Shaping an antibody Fv against UPF0102 protein E2O35_02035

A loop glutamate, surrounded by side chains from both antibody chains, marks the binding site on UPF0102 protein E2O35_02035 from Pseudomonadota. A helix and neighbouring strands also contribute to the surface.

Target sequence: MSSTSVFKRFVPAIVGAEFEKNTERYLNKCGLRTVCRNYRCRGGEIDLVMADGEFIVFVEVRYRRDHRHGTPFESITRVKQKRIIRAASHFLAVNPDFAERPCRFDAVGVSYIDQRVQYDWITAAFST

Starting Fv: VH: DVQLKQSGPGLVQPSQSLSITCTVSGFEVQFYNVHWVRQSPGKGLEWLGVIISAFIPYYNAAFISRLTISKDNSKSQVFFKMNSLQANDTGIYYCGRYDFSKKMAYWGQGTSVTVSS VL: DIQMTQTTSSLSASLGDRVTISCRASQDISNYLNWYQQKPDGTVKLLIYYSSSLLSGVPSRFSGSGSGTDYSLTISNLEQEDIATYFCQQYYNSPRTFGGGTKLEIK

Folding the sequences together gives this model.
């Protein structure tokens, strides 16, 4: 995806897509491989599905605006967790090659600190 | 080393509930699926369901009305509960996990269940 | 549900024989098939996944083959410890269904 800074003032969907693409590149540099992007099913959605060795990793990308330096990353809401879990379950149900792999749910916060992009990657960000 | 250890009652009265606990070690249950299978003399092997790493159980439709699978990650336990048992539910019940990347499968020792008539 | 059929329920063979056990699915399962061994004492062991991939520790005399709807487990050079009942299971769709089993005996 070629992002253009000319369009950064446009709707949140365009901004969100740029954050997801940049986060994907960041995770690729950390050794994760992309399995798919923007996985959707009825009642569920996942920003990125990645592979980390044997693990299948379901990633939620969050843009963090105006936060204080050192402020803890906010938890993913219960409603959002349920949507992610529903989509992950559907993904595993229709992809037998991945069904028995260990899996986890990660979150990546994306923010600007000192005019630089910052990634706050939390592995296993939620479970019950 | 990966182990699954099963507990639960061996004799159940008709229409009562069966509860089996599968206690695991050597892996974190929060990341892996745990399956439930039974074997009965009249029906052979039947897949009953699975609890996925995200706590979502999937059930064989034949059992969905009376089966609950759940887990507790902090205790490394998976729970199997089946209601309204009848004589044809007699059999051996197993919990298990696959790891195809290591070419391994791991099973509990089985829980022998007799539903007296 | 996908029905798995093992038409041979019992099979007798001699030590050293090559034995083939068949399994048929009611629809294409794209090689998502397991083979299980159940010993006479009741213990159950997974031998093969994805139609032909052997699990660790399974003797190389076991092999799996097939595609689409038709699958086979072959045991070459049959040994005494191979006395068991053999089950196929598909994992293409939920529920994961088993065949009825093939009991193998040594004559």
């Amino acid at each position: 995806m070629s992002s253009t800074s000319v369009f950064k003032r446009f709707v949140p969907a365009i901004v969100g897509a740029e954050f997801e693409k940049n986060t994907e590149r960041y995770l690729n540099k950390c050794g994760l491989r992309t399995v798919c992007r923007n996985y959707r099913c009825r009642g569920g959605e996942i920003d990125l599905v990645m592979a980390d060795g044997e693990f299948i990793v379901f990633v939620e990308v969050r843009y963090r605006r105006d936060h204080r330096h050192g402020t803890p990353f906010e938890s993913i809401t219960r409603v959002k967790q349920k949507r992610i879990i529903r989509a992950a379950s559907h993904f595993l149900a229709v992809n037998p090659d991945f069904a028995e792999r260990p899996c986890r749910f990660d979150a990546v916060g994306v923010s600007y600190i000192d005019q630089r992009v910052q990634y706050d990657w939390i592995t296993a960000a939620f479970s019950t | 080393d990966v182990q699954l250890k099963q507990s639960g009652p061996g004799l159940v009265q008709p229409s009562q509930s069966l509860s089996i606990t599968c206690t695991v070690s050597g892996f974190e249950v929060q990341f892996y699926n745990v399956h439930w299978v039974r074997q009965s003399p009249g029906k052979g092997l039947e897949w009953l369901g699975v609890i996925i790493s995200a706590f979502i159980p999937y059930y064989n439709a034949a059992f969905i009305s009376r089966l609950t699978i759940s887990k507790d990650n902090s205790k490394s336990q998976v729970f199997f509960k089946m209601n309204s048992l009848q004589a044809n539910d007699t059999g051996i019940y197993y919990c298990g996990r696959y790891d195809f990347s290591k070419k391994m499968a791991y099973w509990g020792q089985g829980t022998s269940v007799t539903v007296s008539s | 549900d996908i029905q798995m059929t093992q038409t041979t329920s019992s099979l007798s063979a001699s030590l050293g024989d090559r034995v083939t056990i068949s399994c048929r699915a009611s629809q294409d399962i794209s090689n998502y098939l397991n083979w299980y061994q159940q010993k006479p004492d009741g213990t159950v062991k997974l031998l093969i996944y994805y139609s032909s991939s052997l699990l660790s520790g399974v003797p190389s005399r076991f092999s799996g083959s097939g595609s689409g709807t038709d699958y086979s487990l072959t045991i070459s050079n049959l040994e005494q410890e191979d006395i068991a009942t053999y089950f196929c299971q598909q994992y293409y769709n939920s529920p994961r269904t088993f065949g009825g089993g093939t009991k193998l005996e040594i004559k």

Every complex here is a computed model, and every outcome a prediction rather than a measurement. HC and LC mark the binder's heavy and light chains; unprefixed residues belong to the target. Numbering runs sequentially along each chain. Each trial is compared with the baseline, the best design so far.

1. HC p.Phe55Leu + p.Ile56Leu is predicted to be tolerated, ranking about level, so the baseline stays. In CDR-H2, HC Phe55 lies against Ser127 and Thr128, whereas its leucine replacement meets Ile85, Ala88, Ser89 and Phe105. HC Leu56 keeps the isoleucine's contact with Ile85. Both swaps preserve nonpolar character, which plausibly suits this largely hydrophobic patch.

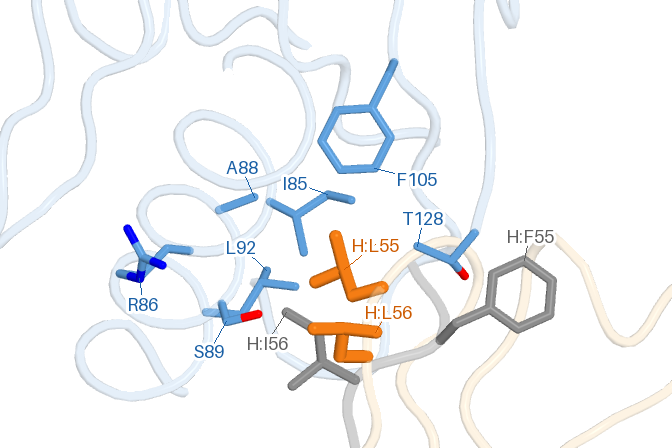
HC p.Phe55Leu + p.Ile56Leu near Ile85, Ser89 and Phe105, with old side chains gray, new ones orange and target residues blue. Throughout, dashed lines are the polar contacts of just the one model drawn; only those that persist from model to model count as bonds in the text.

2. HC p.Ala54Asp + p.Phe55Tyr ranks far lower and is dropped. In the baseline, HC Ala54 rests on Ile85 and Phe105, and HC Phe55 on Ser127 and Thr128. The variant cannot be placed reliably, so its contacts are unknown. A carboxylate beside hydrophobic residues may be costly, though the tyrosine could also contribute.

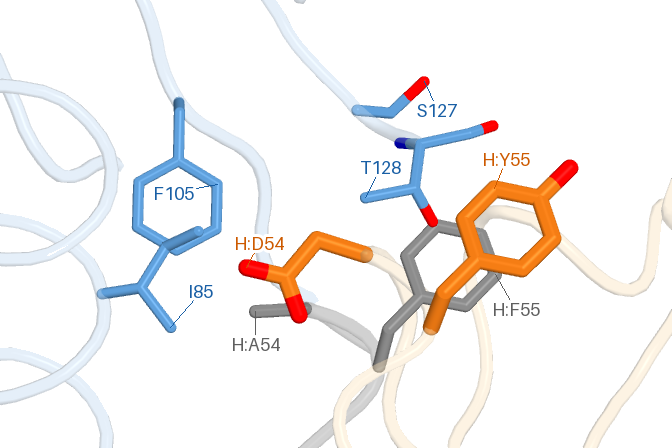
HC p.Ala54Asp + p.Phe55Tyr, laid onto the earlier design's pose beside Ile85, Phe105, Ser127 and Thr128.

3. HC p.Phe31Tyr + p.Asn33Pro gives a better predicted binder and becomes the baseline. In CDR-H1, HC Tyr31 preserves the packing against target Phe55 and Arg104 and the main-chain hydrogen bond with Cys103. HC Pro33 trades the asparagine's hydrogen bond to the Ala99 backbone for packing against Glu100, the loop glutamate. Elsewhere, HC Ile52 gains Leu92 and HC Phe55 gains Ile85 and Phe126, while HC Ala54 leaves Ile85 and Phe105. Proline may stiffen the loop favorably, but neither swap is tested alone.

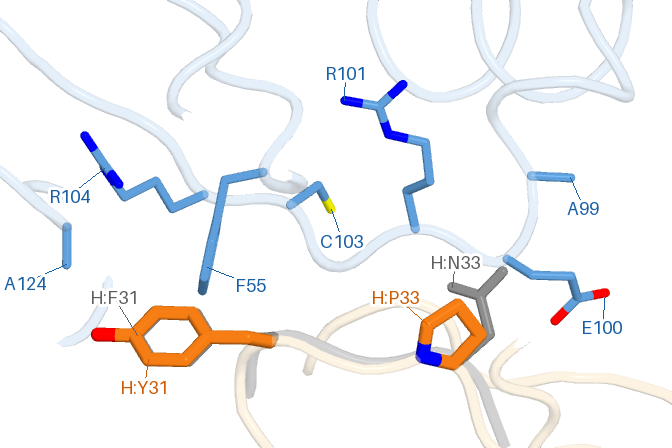
HC p.Phe31Tyr + p.Asn33Pro with target Phe55, Ala99, Glu100, Cys103 and Arg104.

4. HC p.Gln30Arg + p.Pro33Ser + p.Tyr58Phe + LC p.Ser53Lys is expected to reduce affinity sharply and is discarded. HC Ser33 only grazes Ala99 and Glu100. HC Phe58 lies against Ser89 and Ala93 but lacks the hydroxyl that hydrogen-bonds to Ser89. The CDR-H2 contacts with Leu92 and Phe126 also disappear. HC position 30 still just brushes Cys103, and LC position 53 remains without a lasting contact, so the swaps at HC 33 and 58 seem likelier causes.

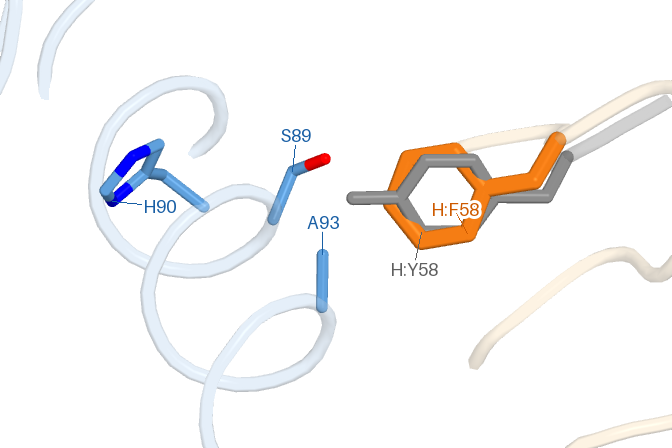
HC p.Tyr58Phe beside Ser89, His90 and Ala93.

5. HC p.Tyr31Trp + p.Ile56Thr + p.Tyr98Trp + p.Ser101Arg is predicted to be severely damaging, leaving the baseline in place. The original residues meet target Phe55 and Arg104, Ser89, Glu100, and Glu54, respectively. No dependable arrangement emerges for the variant. The larger side chains may crowd the interface, and threonine makes CDR-H2 more polar, but these effects cannot be separated.

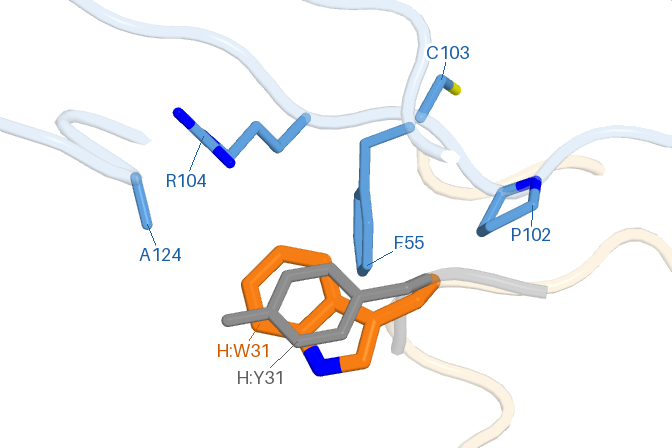
HC p.Tyr31Trp among target Phe55, Pro102, Cys103 and Arg104.

6. HC p.Tyr31Ile + LC p.Arg96Gln is far inferior by the score and is not kept. The pair removes both the ring lying against target Phe55 and Arg104 and the CDR-L3 charge that forms a salt bridge with Glu100. Either loss could matter; the modelled complex is too uncertain to show what replaces them.

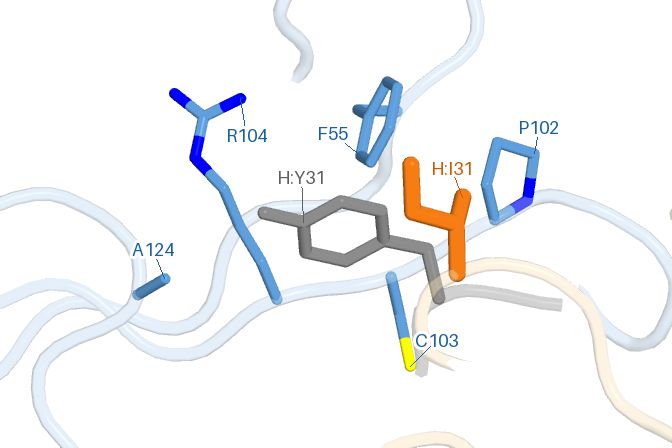
HC p.Tyr31Ile, superimposed on the earlier design's pose near target Phe55, Cys103 and Arg104.

7. HC p.Ile56Asn + p.Tyr98His yields a much poorer predicted binder, and the baseline holds. In CDR-H3, HC His98 retains packing against Glu100 and adds a hydrogen bond to it, while HC Asn73 gains one to the Thr128 backbone. However, HC Asn56 merely skims Ile85 and Ser89, where isoleucine sits against Ser89, and HC Phe55 loses Phe126. The added hydrogen bonds apparently do not repay the looser CDR-H2 packing.

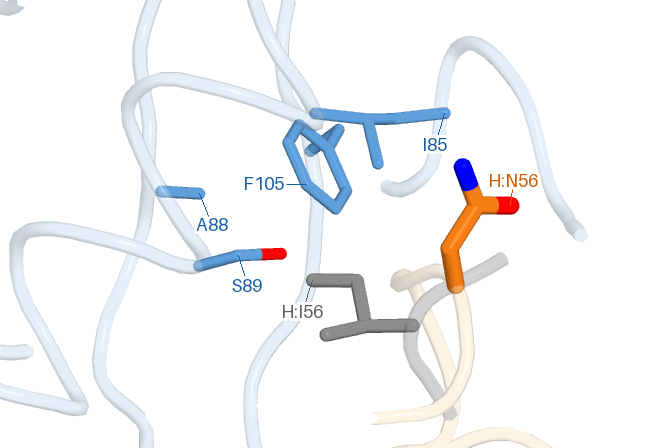
HC p.Ile56Asn facing Ile85, Ala88, Ser89 and Phe105.

8. HC p.Tyr31Phe + p.Tyr58Trp ranks higher, and both swaps carry forward. HC Phe31 keeps the tyrosine's contacts and adds Ala124. HC Trp58 gives up the hydrogen bond to the Ser89 backbone, yet still hydrogen-bonds to that serine and covers Leu92 as well as Ala93. The broad indole, with its NH donor, may suit this partly polar helix face, although the gain belongs to the pair.

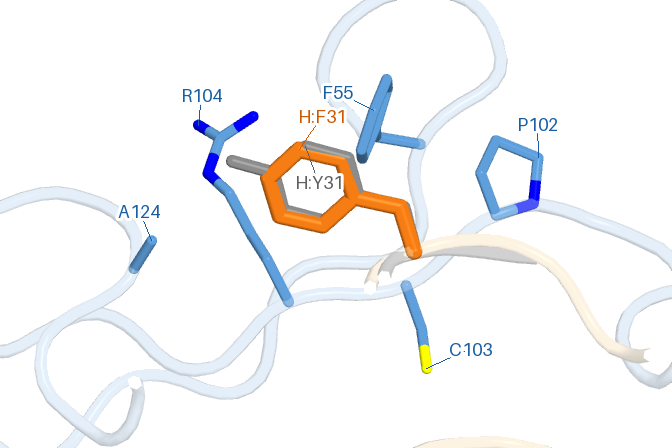
HC p.Tyr31Phe with target Phe55, Cys103, Arg104 and Ala124.

9. HC p.Phe31Tyr + p.Tyr98Asn + p.Met104Lys + LC p.Pro95Gln is expected to enhance affinity and forms the new baseline. HC Tyr31 loses Ala124 but retains its other partners, and the smaller HC Asn98 still lies against Glu100. Neither HC position 104 nor LC position 95 engages the target consistently, before or after. HC Tyr32 gains a hydrogen bond to Glu54, and HC Ile56 exchanges Ile85 for Phe105. The swapped residues' own contacts do not explain the improvement, which may be indirect.

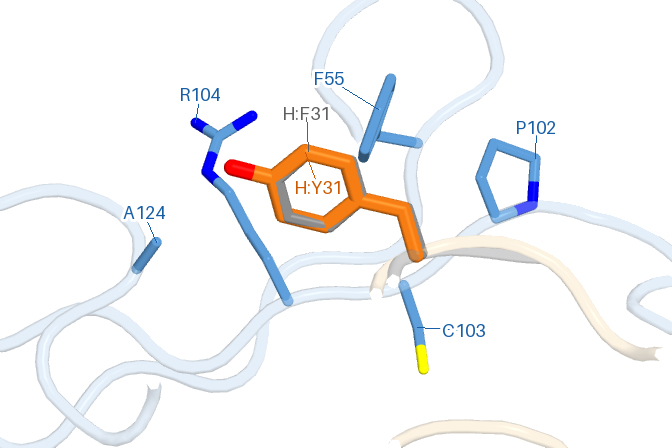
HC p.Phe31Tyr next to target Phe55, Cys103, Arg104 and Ala124.

10. HC p.Phe55Leu + p.Asn98Lys is about equal by the score and is not adopted. Leucine reaches Ile85, Phe105 and Phe126 just as phenylalanine does, again suggesting that a ring is optional here. HC Lys98 keeps the packing against Glu100 and adds a salt bridge, while LC Tyr91 gains Pro96. The cost of stripping water from the charges may offset their attraction.

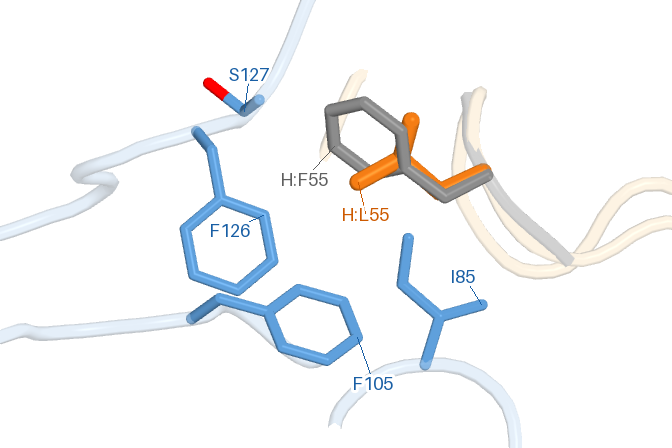
HC p.Phe55Leu beside Ile85, Phe105, Phe126 and Ser127.

11. HC p.Ser101Thr + LC p.Tyr92Val ranks about the same, so the baseline is unchanged. HC Thr101 only brushes Glu54, losing the serine's hydrogen bond, and LC Val92 is as marginal to Ala93 and Pro96 as the tyrosine. HC Tyr32 also loses its bond to Glu54, and LC Arg96 its salt bridge, while HC Trp58 gains Ala99. These polar links may contribute little, or the new packing may compensate.

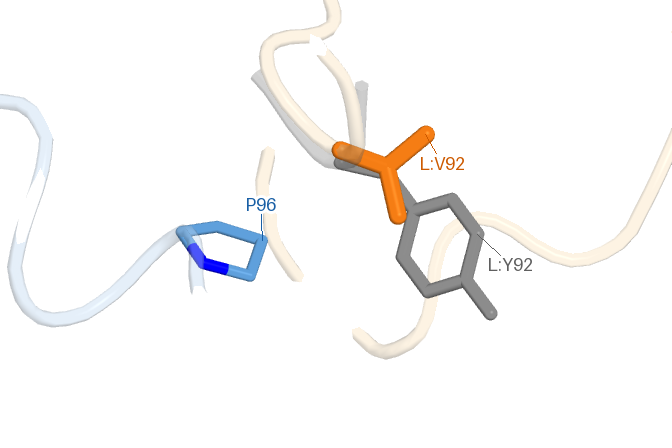
LC p.Tyr92Val near Pro96.

12. HC p.Tyr31Ile + LC p.Tyr91Ile + p.Tyr92Trp + p.Asn93Arg is predicted to be strongly damaging and is set aside. HC Ile31 just reaches Pro102, forfeiting target Phe55, Arg104 and the Cys103 hydrogen bond. LC Ile91 loses Ala99, and LC Arg93 loses a faint contact with Ala93. LC Trp92 settles against Pro96, but HC Ile52 leaves Leu92 and HC Phe55 leaves Ile85 and Phe126. A branched side chain may fit HC position 31 poorly, consistent with trial 6, though both trials also alter CDR-L3.

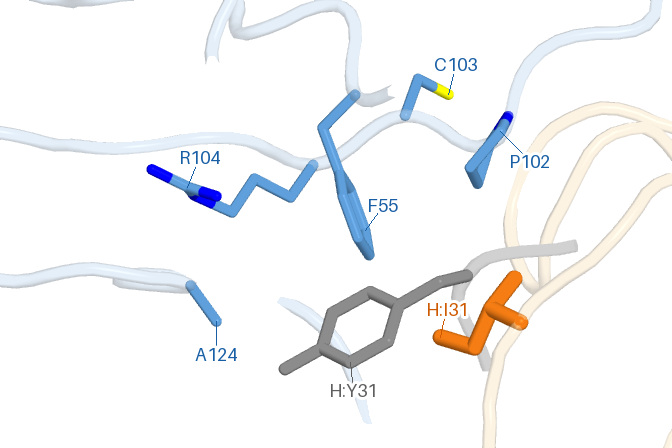
HC p.Tyr31Ile with target Phe55, Pro102, Cys103 and Arg104.

13. HC p.Tyr31Phe + p.Trp58Phe is a comparable predicted binder and does not replace the baseline. HC Phe31 again adds Ala124. HC Phe58 cannot hydrogen-bond to Ser89 but lies against it, Leu92 and Ala93. Packing grows elsewhere, including HC Pro33 against Arg101, while the LC Arg96 salt bridge lapses. In this setting, covering the helix seems sufficient without the hydrogen bond, so HC Phe58 alone may not explain trial 4.

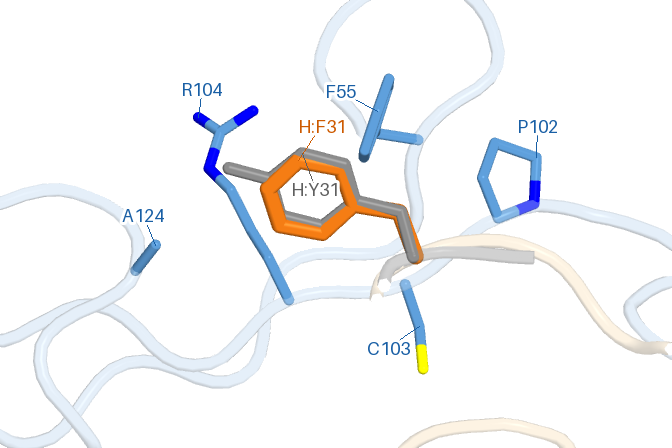
HC p.Tyr31Phe among target Phe55, Pro102, Arg104 and Ala124.

14. HC p.Phe55Met + p.Asn98His + p.Phe100Asn + LC p.Arg96Ile ranks much lower and is rejected. In the baseline, HC Asn98 and HC Phe100 flank Glu100, LC Arg96 pairs with its charge, and HC Phe55 covers the hydrophobic patch. The variant has no trustworthy placement. Remodelling so much of the glutamate's surroundings is a plausible cause, but no single swap can be blamed.

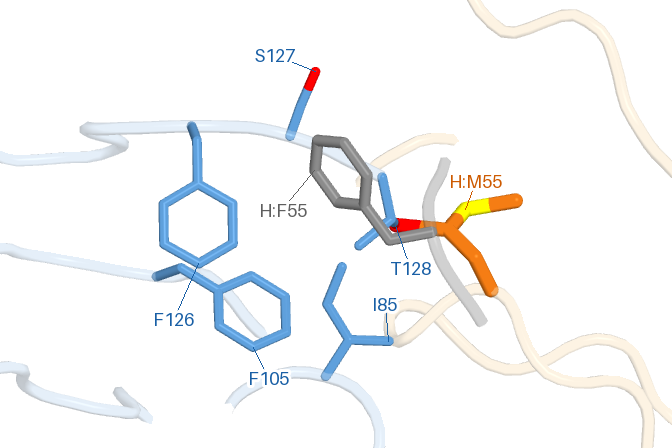
HC p.Phe55Met near Ile85, Phe105 and Phe126.

The best design comes from trial 9 and ranks far higher than the start. It carries HC p.Phe31Tyr + p.Asn33Pro + p.Tyr58Trp + p.Tyr98Asn + p.Met104Lys + LC p.Pro95Gln.

Final Fv: VH: DVQLKQSGPGLVQPSQSLSITCTVSGFEVQYYPVHWVRQSPGKGLEWLGVIISAFIPWYNAAFISRLTISKDNSKSQVFFKMNSLQANDTGIYYCGRNDFSKKKAYWGQGTSVTVSS VL: DIQMTQTTSSLSASLGDRVTISCRASQDISNYLNWYQQKPDGTVKLLIYYSSSLLSGVPSRFSGSGSGTDYSLTISNLEQEDIATYFCQQYYNSQRTFGGGTKLEIK

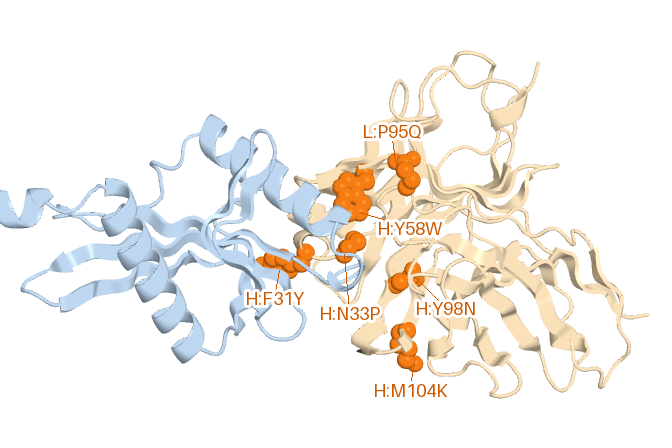
The whole final complex, with the target pale blue, the binder pale orange and side chains that differ from the start as orange spheres.

For this target, the predictions favor phenylalanine or tyrosine at HC 31, lying against target Phe55 and Arg104 with its backbone bonded to Cys103. They favor hydrophobic residues at HC 52, 55 and 56 over Leu92, Ile85, Phe105 and Phe126, and an aromatic ring at HC 58 spanning Leu92 and Ala93. Glu100 is best enclosed by HC Pro33, HC His35, HC Phe100 and LC Arg96, with some latitude at HC 98, while LC Tyr32 meets Pro96 and Asp97.

Judging from combined swaps, the predictions disfavor aspartate at HC 54, polar residues at HC 56, isoleucine or tryptophan at HC 31, serine at HC 33, and replacing LC Arg96. Overall, they reward preserved packing more consistently than added hydrogen bonds or salt bridges.